Side chains at the interface of a tyrosine--tRNA ligase minibinder

The target is the S4 RNA-binding domain of tyrosine--tRNA ligase from Chlamydia muridarum: KRWLDVVVQLGFCSSKGEARRLIQQRGLYVNQEPLIDEQSVLDGTYLCFDRYILLSQGKKKKQVIDLN

The starting design is a 93-residue helical minibinder: MSEEERIMAFVDKLSKEELIETMRYLIRLHRRIEKTAKPSSKKDIRKIIRKLKSFERMYRRGELDPAGIDELENFLFYASVMGKLKIRMMAAQ

In silico complex, binder last:
Amino acid sequence: KRWLDVVVQLGFCSSKGEARRLIQQRGLYVNQEPLIDEQSVLDGTYLCFDRYILLSQGKKKKQVIDLN
Amino acid sequence: MSEEERIMAFVDKLSKEELIETMRYLIRLHRRIEKTAKPSSKKDIRKIIRKLKSFERMYRRGELDPAGIDELENFLFYASVMGKLKIRMMAAQ
Repeated sequence: KRWLDVVVQLGFCSSKGEARRLIQQRGLYVNQEPLIDEQSVLDGTYLCFDRYILLSQGKKKKQVIDLN
Repeated sequence: MSEEERIMAFVDKLSKEELIETMRYLIRLHRRIEKTAKPSSKKDIRKIIRKLKSFERMYRRGELDPAGIDELENFLFYASVMGKLKIRMMAAQ
């Protein structure tokens, strides 16, 4: 599942267009590293402690994903 | 107010001396977690420690511009959240 689809399903972004623009401008961070490729896919390589992912945009918008 | 929002609000209020103290505290915290963590978690913990040490060094040397200080503060939030989550995971085991 692509990250742009994931962030819309989570309600982190309101639309795929918003998500795409956010990724293109390097504004979406996954575990404090910016997503570069708008086609990137959520997979096990993003898991911290095999369970958690922190999404962030700036300092105020943060969301923990718990995949357990 | 969510726990994440509380942590970020706390980080935003830190003075320069408090930022250094917070980085050192988080390094010690993650070292303690590392000692009892299972092998798969140790890699993630070591990555966090390595980044904290790098930020502390750059900050003490005055090598961070305003954007770099923002990255430091965001990383303190991340390290705090992951430390709390890992402790919770280990307590539930």

The site spans strands and loops of the target. It offers nonpolar surface at C48, F49, Y52, L54 and V64, a run of lysines from K59 to K62, and polar groups at N31, Q32, E33 and D50. The binder meets it with helices 1, 3 and 4.

All structures and outcomes here are computed predictions, and none comes from an experiment. Each trial mutates the working design, the best binder so far, and is compared with it.

1. Q: On helix 3, D44 lies against target C48 and F49 and hydrogen-bonds to the F49 backbone. On helix 4, E73 forms a salt bridge with target K59. What does D44M+E73G do?

A: Predicted affinity is far lower, and both mutations are dropped. The variant has no reliable placement on the target. Methionine cannot replace aspartate's hydrogen bond, and glycine removes a charge while loosening a helix, so either could be responsible.

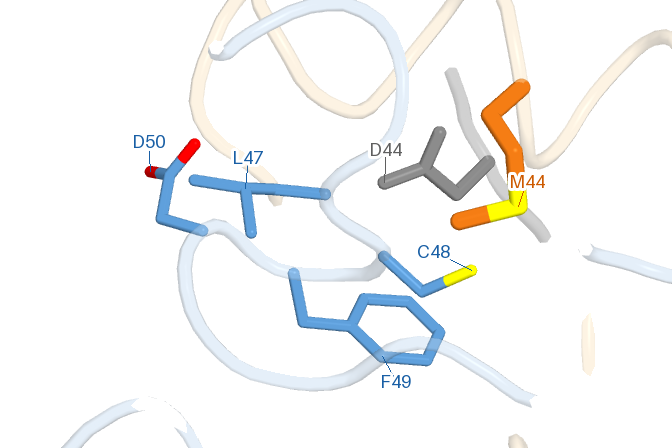
D44M is shown with the old side chain in gray, the new one in orange, and target L47, C48, F49 and D50 in blue. In every panel, a dashed line is a polar contact in that particular model; the discussion ignores those that don't recur across predictions.

2. Q: F77, on helix 4, rests against target L54 and K62. How does F77E fare?

A: It gives much lower predicted affinity, so F77 stays. The modelled complex is uncertain. Although glutamate could pair with the lysine, a charge probably suits the neighboring leucine poorly.

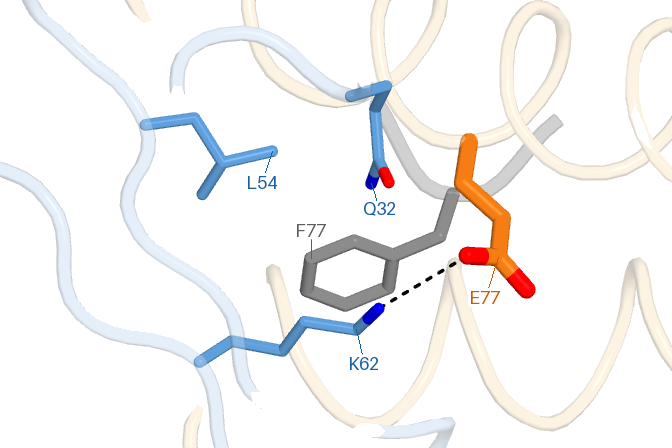
F77E is shown with target Q32, L54 and K62.

3. Q: On helix 1, E4 touches target V64. What follows from E4L?

A: Predicted affinity is far higher, and E4L enters the working design. L4 keeps the contact with target V64, while binder M8 gains contacts with target K60 and K62. Leucine likely suits the nonpolar valine better than a carboxylate does, helping helix 1 settle against the target.

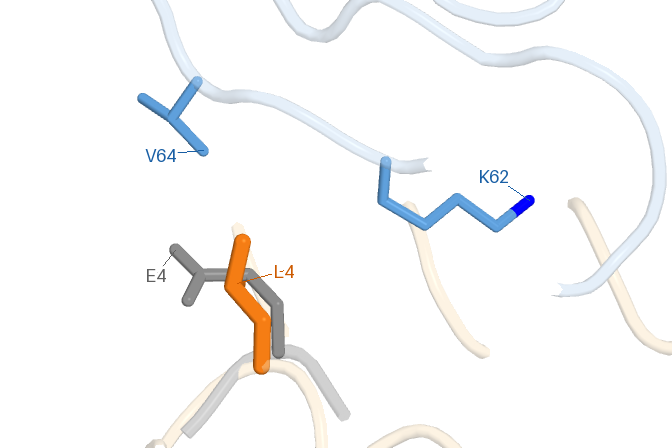
E4L appears beside target K62 and V64.

4. Q: F77 meets target L54 and K62, while L85, further along helix 4, lies against target Y52. What about F77H+L85V?

A: The pair is set aside with far lower predicted affinity, and its contacts cannot be read with confidence. Histidine is more polar than phenylalanine and valine is shorter than leucine, so either nonpolar contact may suffer.

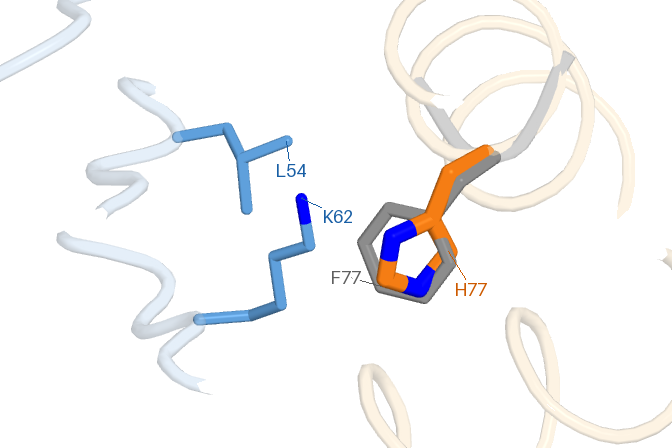
F77H is overlaid on the earlier design's pose, with target L54 and K62.

5. Q: S41 on helix 3 touches target F49, and N74 on helix 4 hydrogen-bonds to target K62. What happens with S41M+N74T?

A: Predicted affinity is much lower, and neither mutation is kept. No dependable binding arrangement emerges. Threonine may be too short to reach the lysine, or methionine may fit poorly beside the ring, but this trial cannot separate the two.

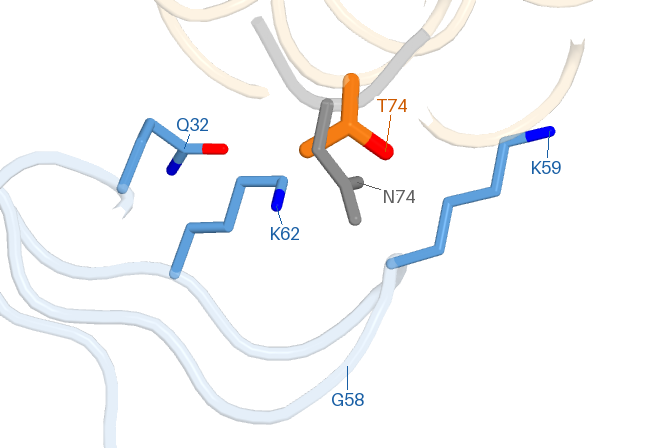
N74T is drawn with target Q32, G58, K59 and K62.

6. Q: What does L85V do alone, at the contact with target Y52?

A: By itself it makes predicted affinity far lower, so leucine remains. The binder's position becomes uncertain. Valine plausibly falls short of the tyrosine, and its branching next to the backbone is less favorable in a helix. This loss could account for trial 4, leaving the effect of F77H unknown.

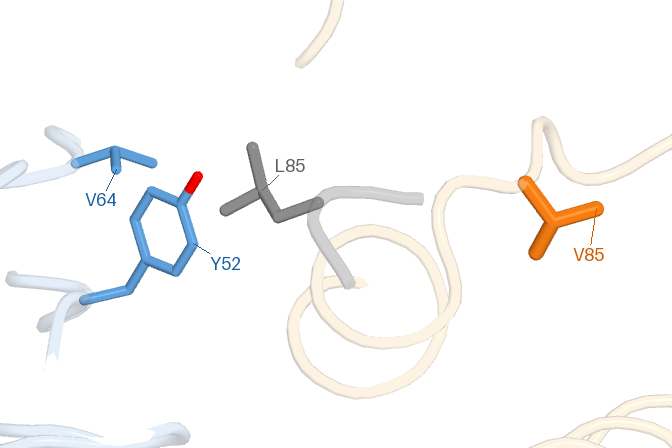
L85V is overlaid on the earlier design's pose, with target Y52 and V64.

7. Q: On helix 4, D70 forms a salt bridge with target K59, while S80 has no lasting contact with the target. How does D70E+S80I compare?

A: Predicted affinity is about the same, and the working design stands. E70 only grazes target K59, I80 finds no steady partner, and binder M89 loses contact with target R51. This suggests that the salt bridge from position 70 is dispensable, at least in this pairing.

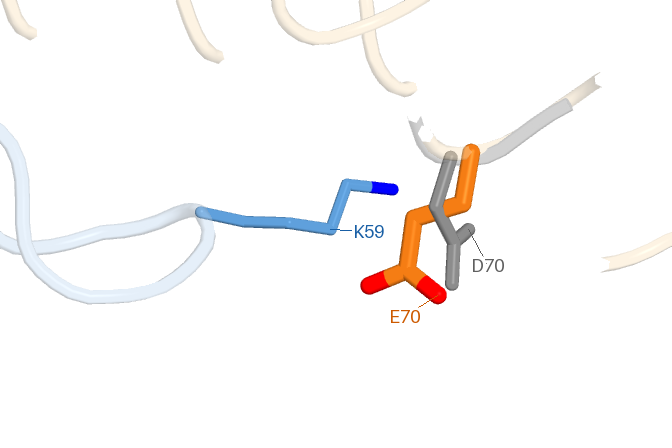
D70E appears with target K59.

8. Q: L85 touches target Y52, and M89, one helical turn later, touches target F49, R51 and Y52. What comes of L85G+M89F?

A: Far lower predicted affinity rules the pair out, and there is no trustworthy model of its interface. Glycine removes the leucine side chain altogether, a likely cost given trial 6. Whether phenylalanine is tolerated at position 89 remains open.

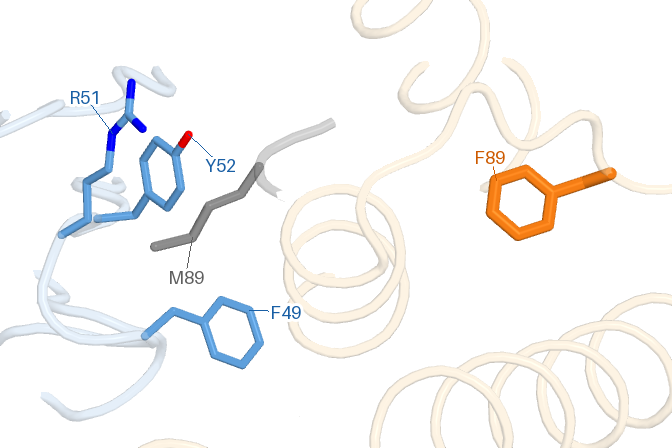
M89F is overlaid on the earlier design's pose, with target F49, R51 and Y52.

9. Q: K38, in a binder loop, just brushes target D50, and L85 sits against target Y52. What does K38H+L85I bring?

A: Predicted affinity is much lower, so both are discarded. The variant cannot be placed reliably. Isoleucine matches leucine in size but branches like valine, so shape may matter at position 85, though K38H could contribute.

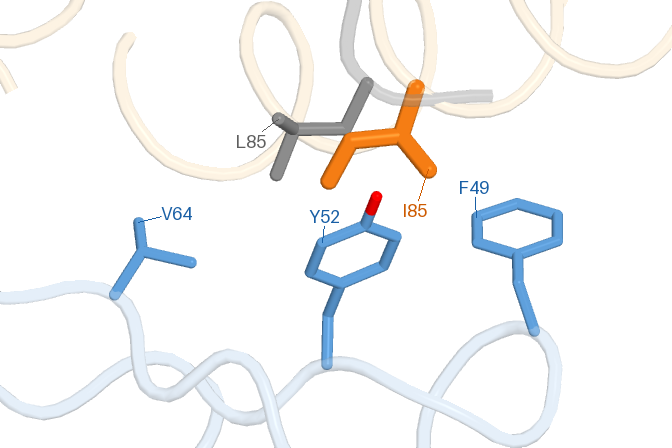
L85I is shown with target F49, Y52 and V64.

10. Q: N74 hydrogen-bonds to target K62, and L85 contacts target Y52. What if both become charged, in N74D+L85K?

A: The variant has far lower predicted affinity and is not kept. Its binding geometry is unresolved. Aspartate could in principle pair with the target lysine, whereas K85 brings charge to a nonpolar contact and seems the likelier cause.

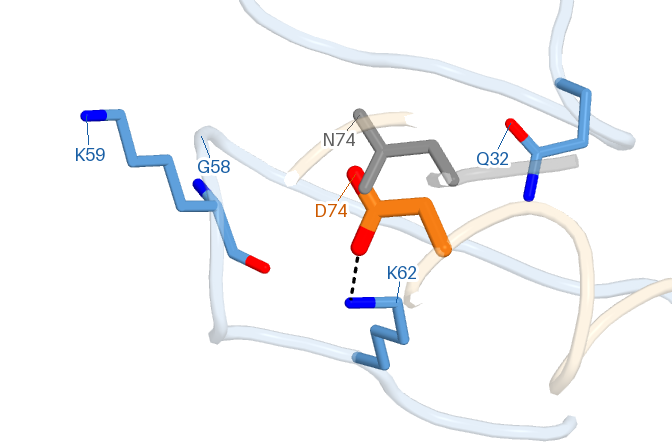
N74D is drawn with target Q32, G58, K59 and K62.

11. Q: E73 pairs with the positive charge of target K59. What is the effect of E73W?

A: Predicted affinity is far lower, and glutamate stays. With no convincing complex to inspect, the cause could be the lost salt bridge or the added bulk. Loss of the acid would also fit trial 1.

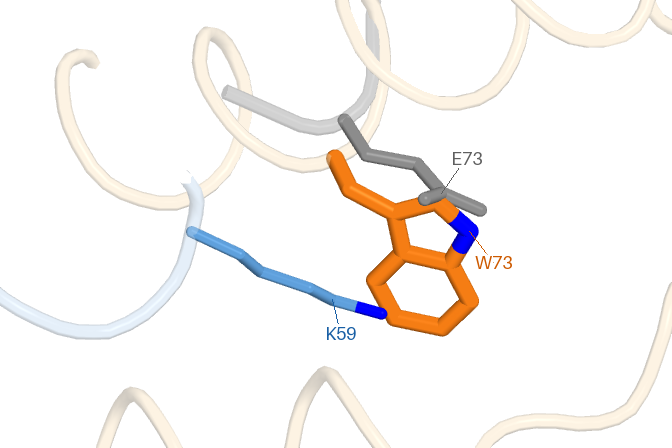
E73W appears with target K59.

12. Q: N74 reaches target K62, and L85 reaches target Y52. How do the smaller residues of N74G+L85A perform?

A: They yield much lower predicted affinity and are dropped. The model settles on no clear pose. Glycine cannot make the side-chain hydrogen bond and alanine offers the tyrosine little surface, so both may contribute.

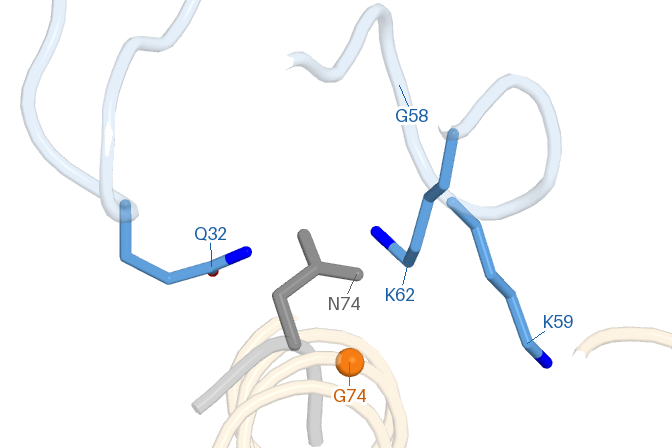
N74G is shown with target Q32, G58, K59 and K62.

13. Q: I45 on helix 3 leans on target F49, and F77 on target L54 and K62. Where does I45L+F77E lead?

A: Predicted affinity is far lower, leaving the working design unchanged. L45 still touches target F49, and E77 forms a salt bridge with target K62 but leaves L54. Binder N74 trades its hydrogen bond to target K62 for a backbone hydrogen bond with target Q32, and helix 1 loses contacts with target V64 and K60. Read with trial 2, this suggests that the new salt bridge does not repay the lost nonpolar packing.

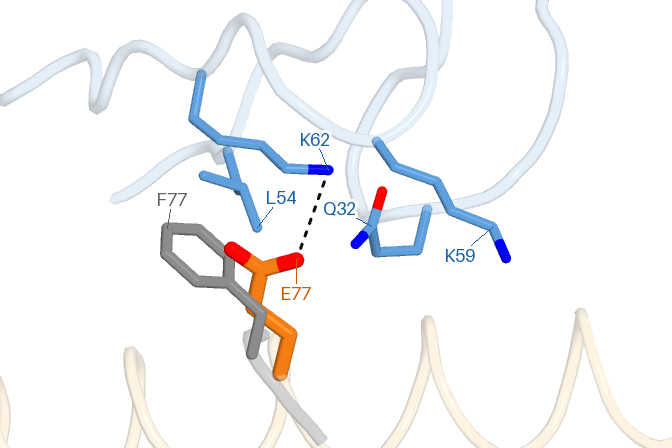
F77E is drawn with target Q32, L54, K59 and K62.

14. Q: K38 makes only glancing contact with target D50, and F75 on helix 4 lies against target Q32. What results from K38E+F75W?

A: Predicted affinity is higher, and both mutations join the working design. W75 keeps the contact with target Q32, E38 has no steady target partner, and binder M89 loses target R51. The larger ring may cover the glutamine better, or the charge reversal may suit a lysine-rich target. The contacts alone do not explain the gain.

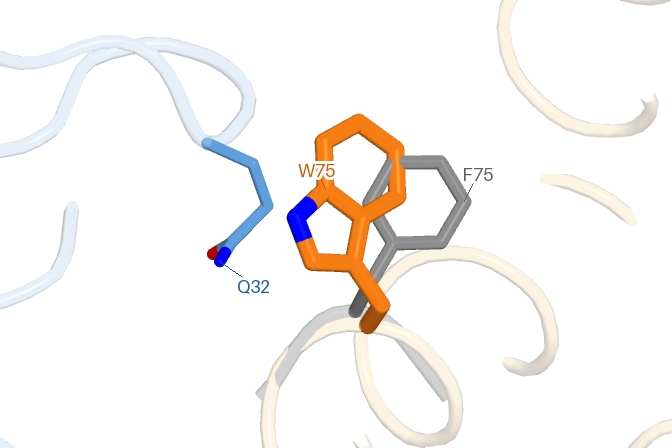
F75W appears beside target Q32.

15. Q: K47 on helix 3 forms a salt bridge with target E33, and F77 touches target L54 and K62. What does K47R+F77V do?

A: The pair has higher predicted affinity and is carried forward. R47 keeps the salt bridge, lies along target E33 and hydrogen-bonds to the backbone of target N31. V77 touches only target K62. Binder L4 shifts from target V64 to L54 and Q63, and binder N74 gains contact with target K59. Arginine's broad guanidinium group may help by engaging two partners, while valine stays nonpolar and may make room for L4. Neither mutation can be credited alone.

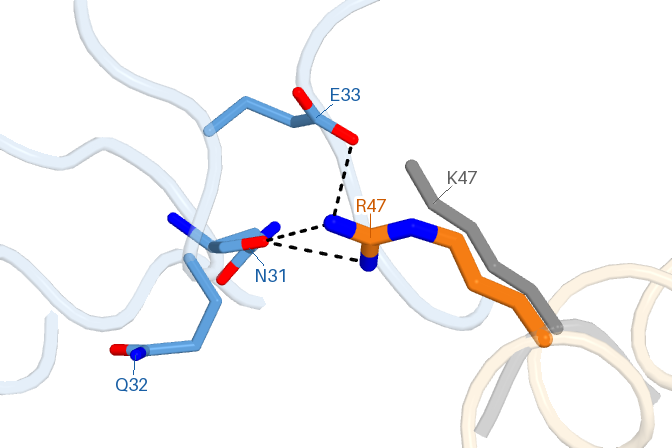
K47R is shown with target N31, Q32 and E33.

16. Q: N74 now touches target K59 and hydrogen-bonds to target K62, while L85 still meets target Y52. How does N74E+L85M fare?

A: Predicted affinity is lower, and neither is adopted. E74 keeps the contact with target K59 and forms a salt bridge with K62, and M85 stays on target Y52. These contacts do not explain the loss, though flexible methionine may fit less snugly than leucine.

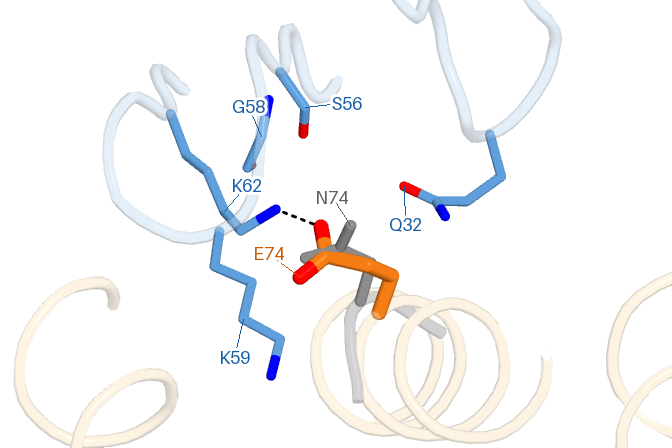
N74E is drawn with target Q32, S56, G58, K59 and K62.

17. Q: S41 sits against target F49. What changes with S41H?

A: Predicted affinity is essentially unchanged, so serine stays. H41 touches target F49 and hydrogen-bonds to its backbone and to target D50, but binder S40 loses its own bond to D50. The gains may be offset by that loss and by the cost of taking polar groups out of water.

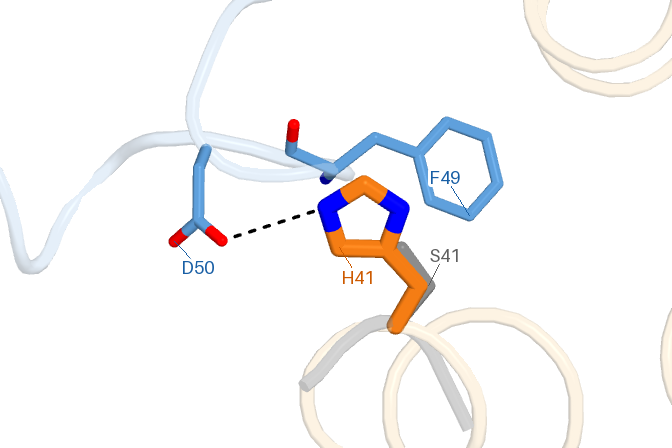
S41H appears with target F49 and D50.

18. Q: D70 forms a salt bridge with target K59, and L85 rests on target Y52. What is the result of D70I+L85Y?

A: Predicted affinity is far lower, and the pair is dropped. I70 hardly reaches target K59, while Y85 touches target Y52 and V64. Binder D12 gains a salt bridge with target K59, and binder N74 leaves that lysine and hydrogen-bonds to the backbone of target G58. Since trial 7 loses the position 70 salt bridge at no evident cost, a poor fit of tyrosine is plausible, although removing the acid may also matter.

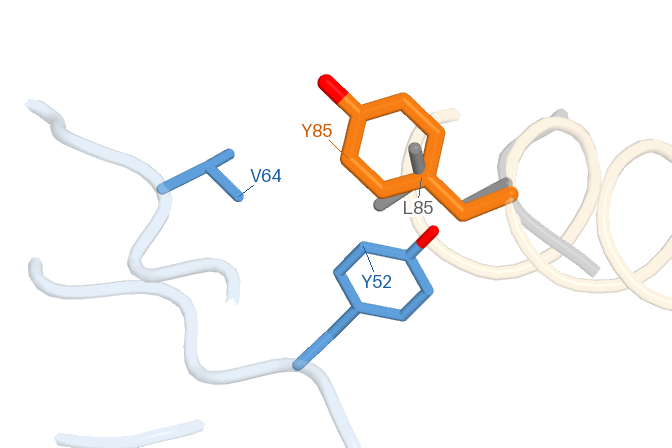
L85Y is shown with target Y52 and V64.

The best design overall carries E4L+K38E+K47R+F75W+F77V and has far higher predicted affinity than the start, with a confidently modelled interface. Its sequence is: MSELERIMAFVDKLSKEELIETMRYLIRLHRRIEKTAEPSSKKDIRRIIRKLKSFERMYRRGELDPAGIDELENWLVYASVMGKLKIRMMAAQ

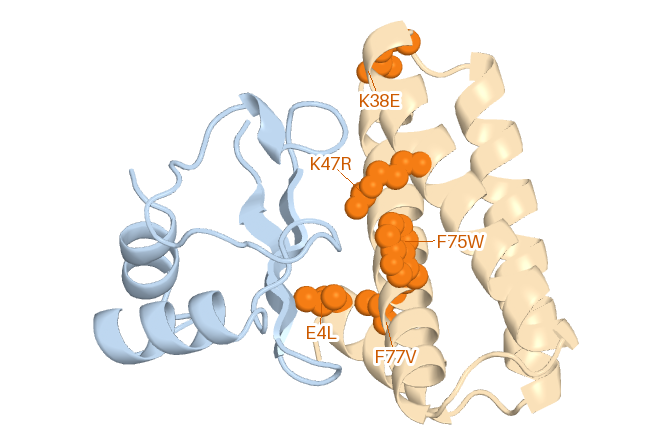
The whole final complex is shown with the target in pale blue, the binder in pale orange, and side chains that differ from the start as orange spheres.

What does this target want from a binder? The predictions favor a nonpolar center, with binder I45, M82, L85 and M89 gathered around target F49 and Y52, and binder Y78 against target N31, Q32 and L54. Leucine is preferred at position 85: every variant replacing it fares worse, although only valine is tested alone. The clearest single gain comes from leucine in place of glutamate at binder position 4, facing the target's strands.

Around that center, the favored design has an acid at position 73 for target K59, asparagine at 74 for target K62, and aspartate at 44 for the backbone of target F49, though the evidence for the last two comes from paired mutations. The predictions also favor two combinations: arginine at 47, facing target N31 and E33, with nonpolar valine at 77, and tryptophan at 75, over target Q32, with glutamate at 38.

They argue against glutamate at binder position 77, tryptophan in place of the acid at 73, and shortening or reshaping the leucine at 85. An added salt bridge or hydrogen bond does not by itself ensure higher predicted affinity, especially when it displaces an existing contact.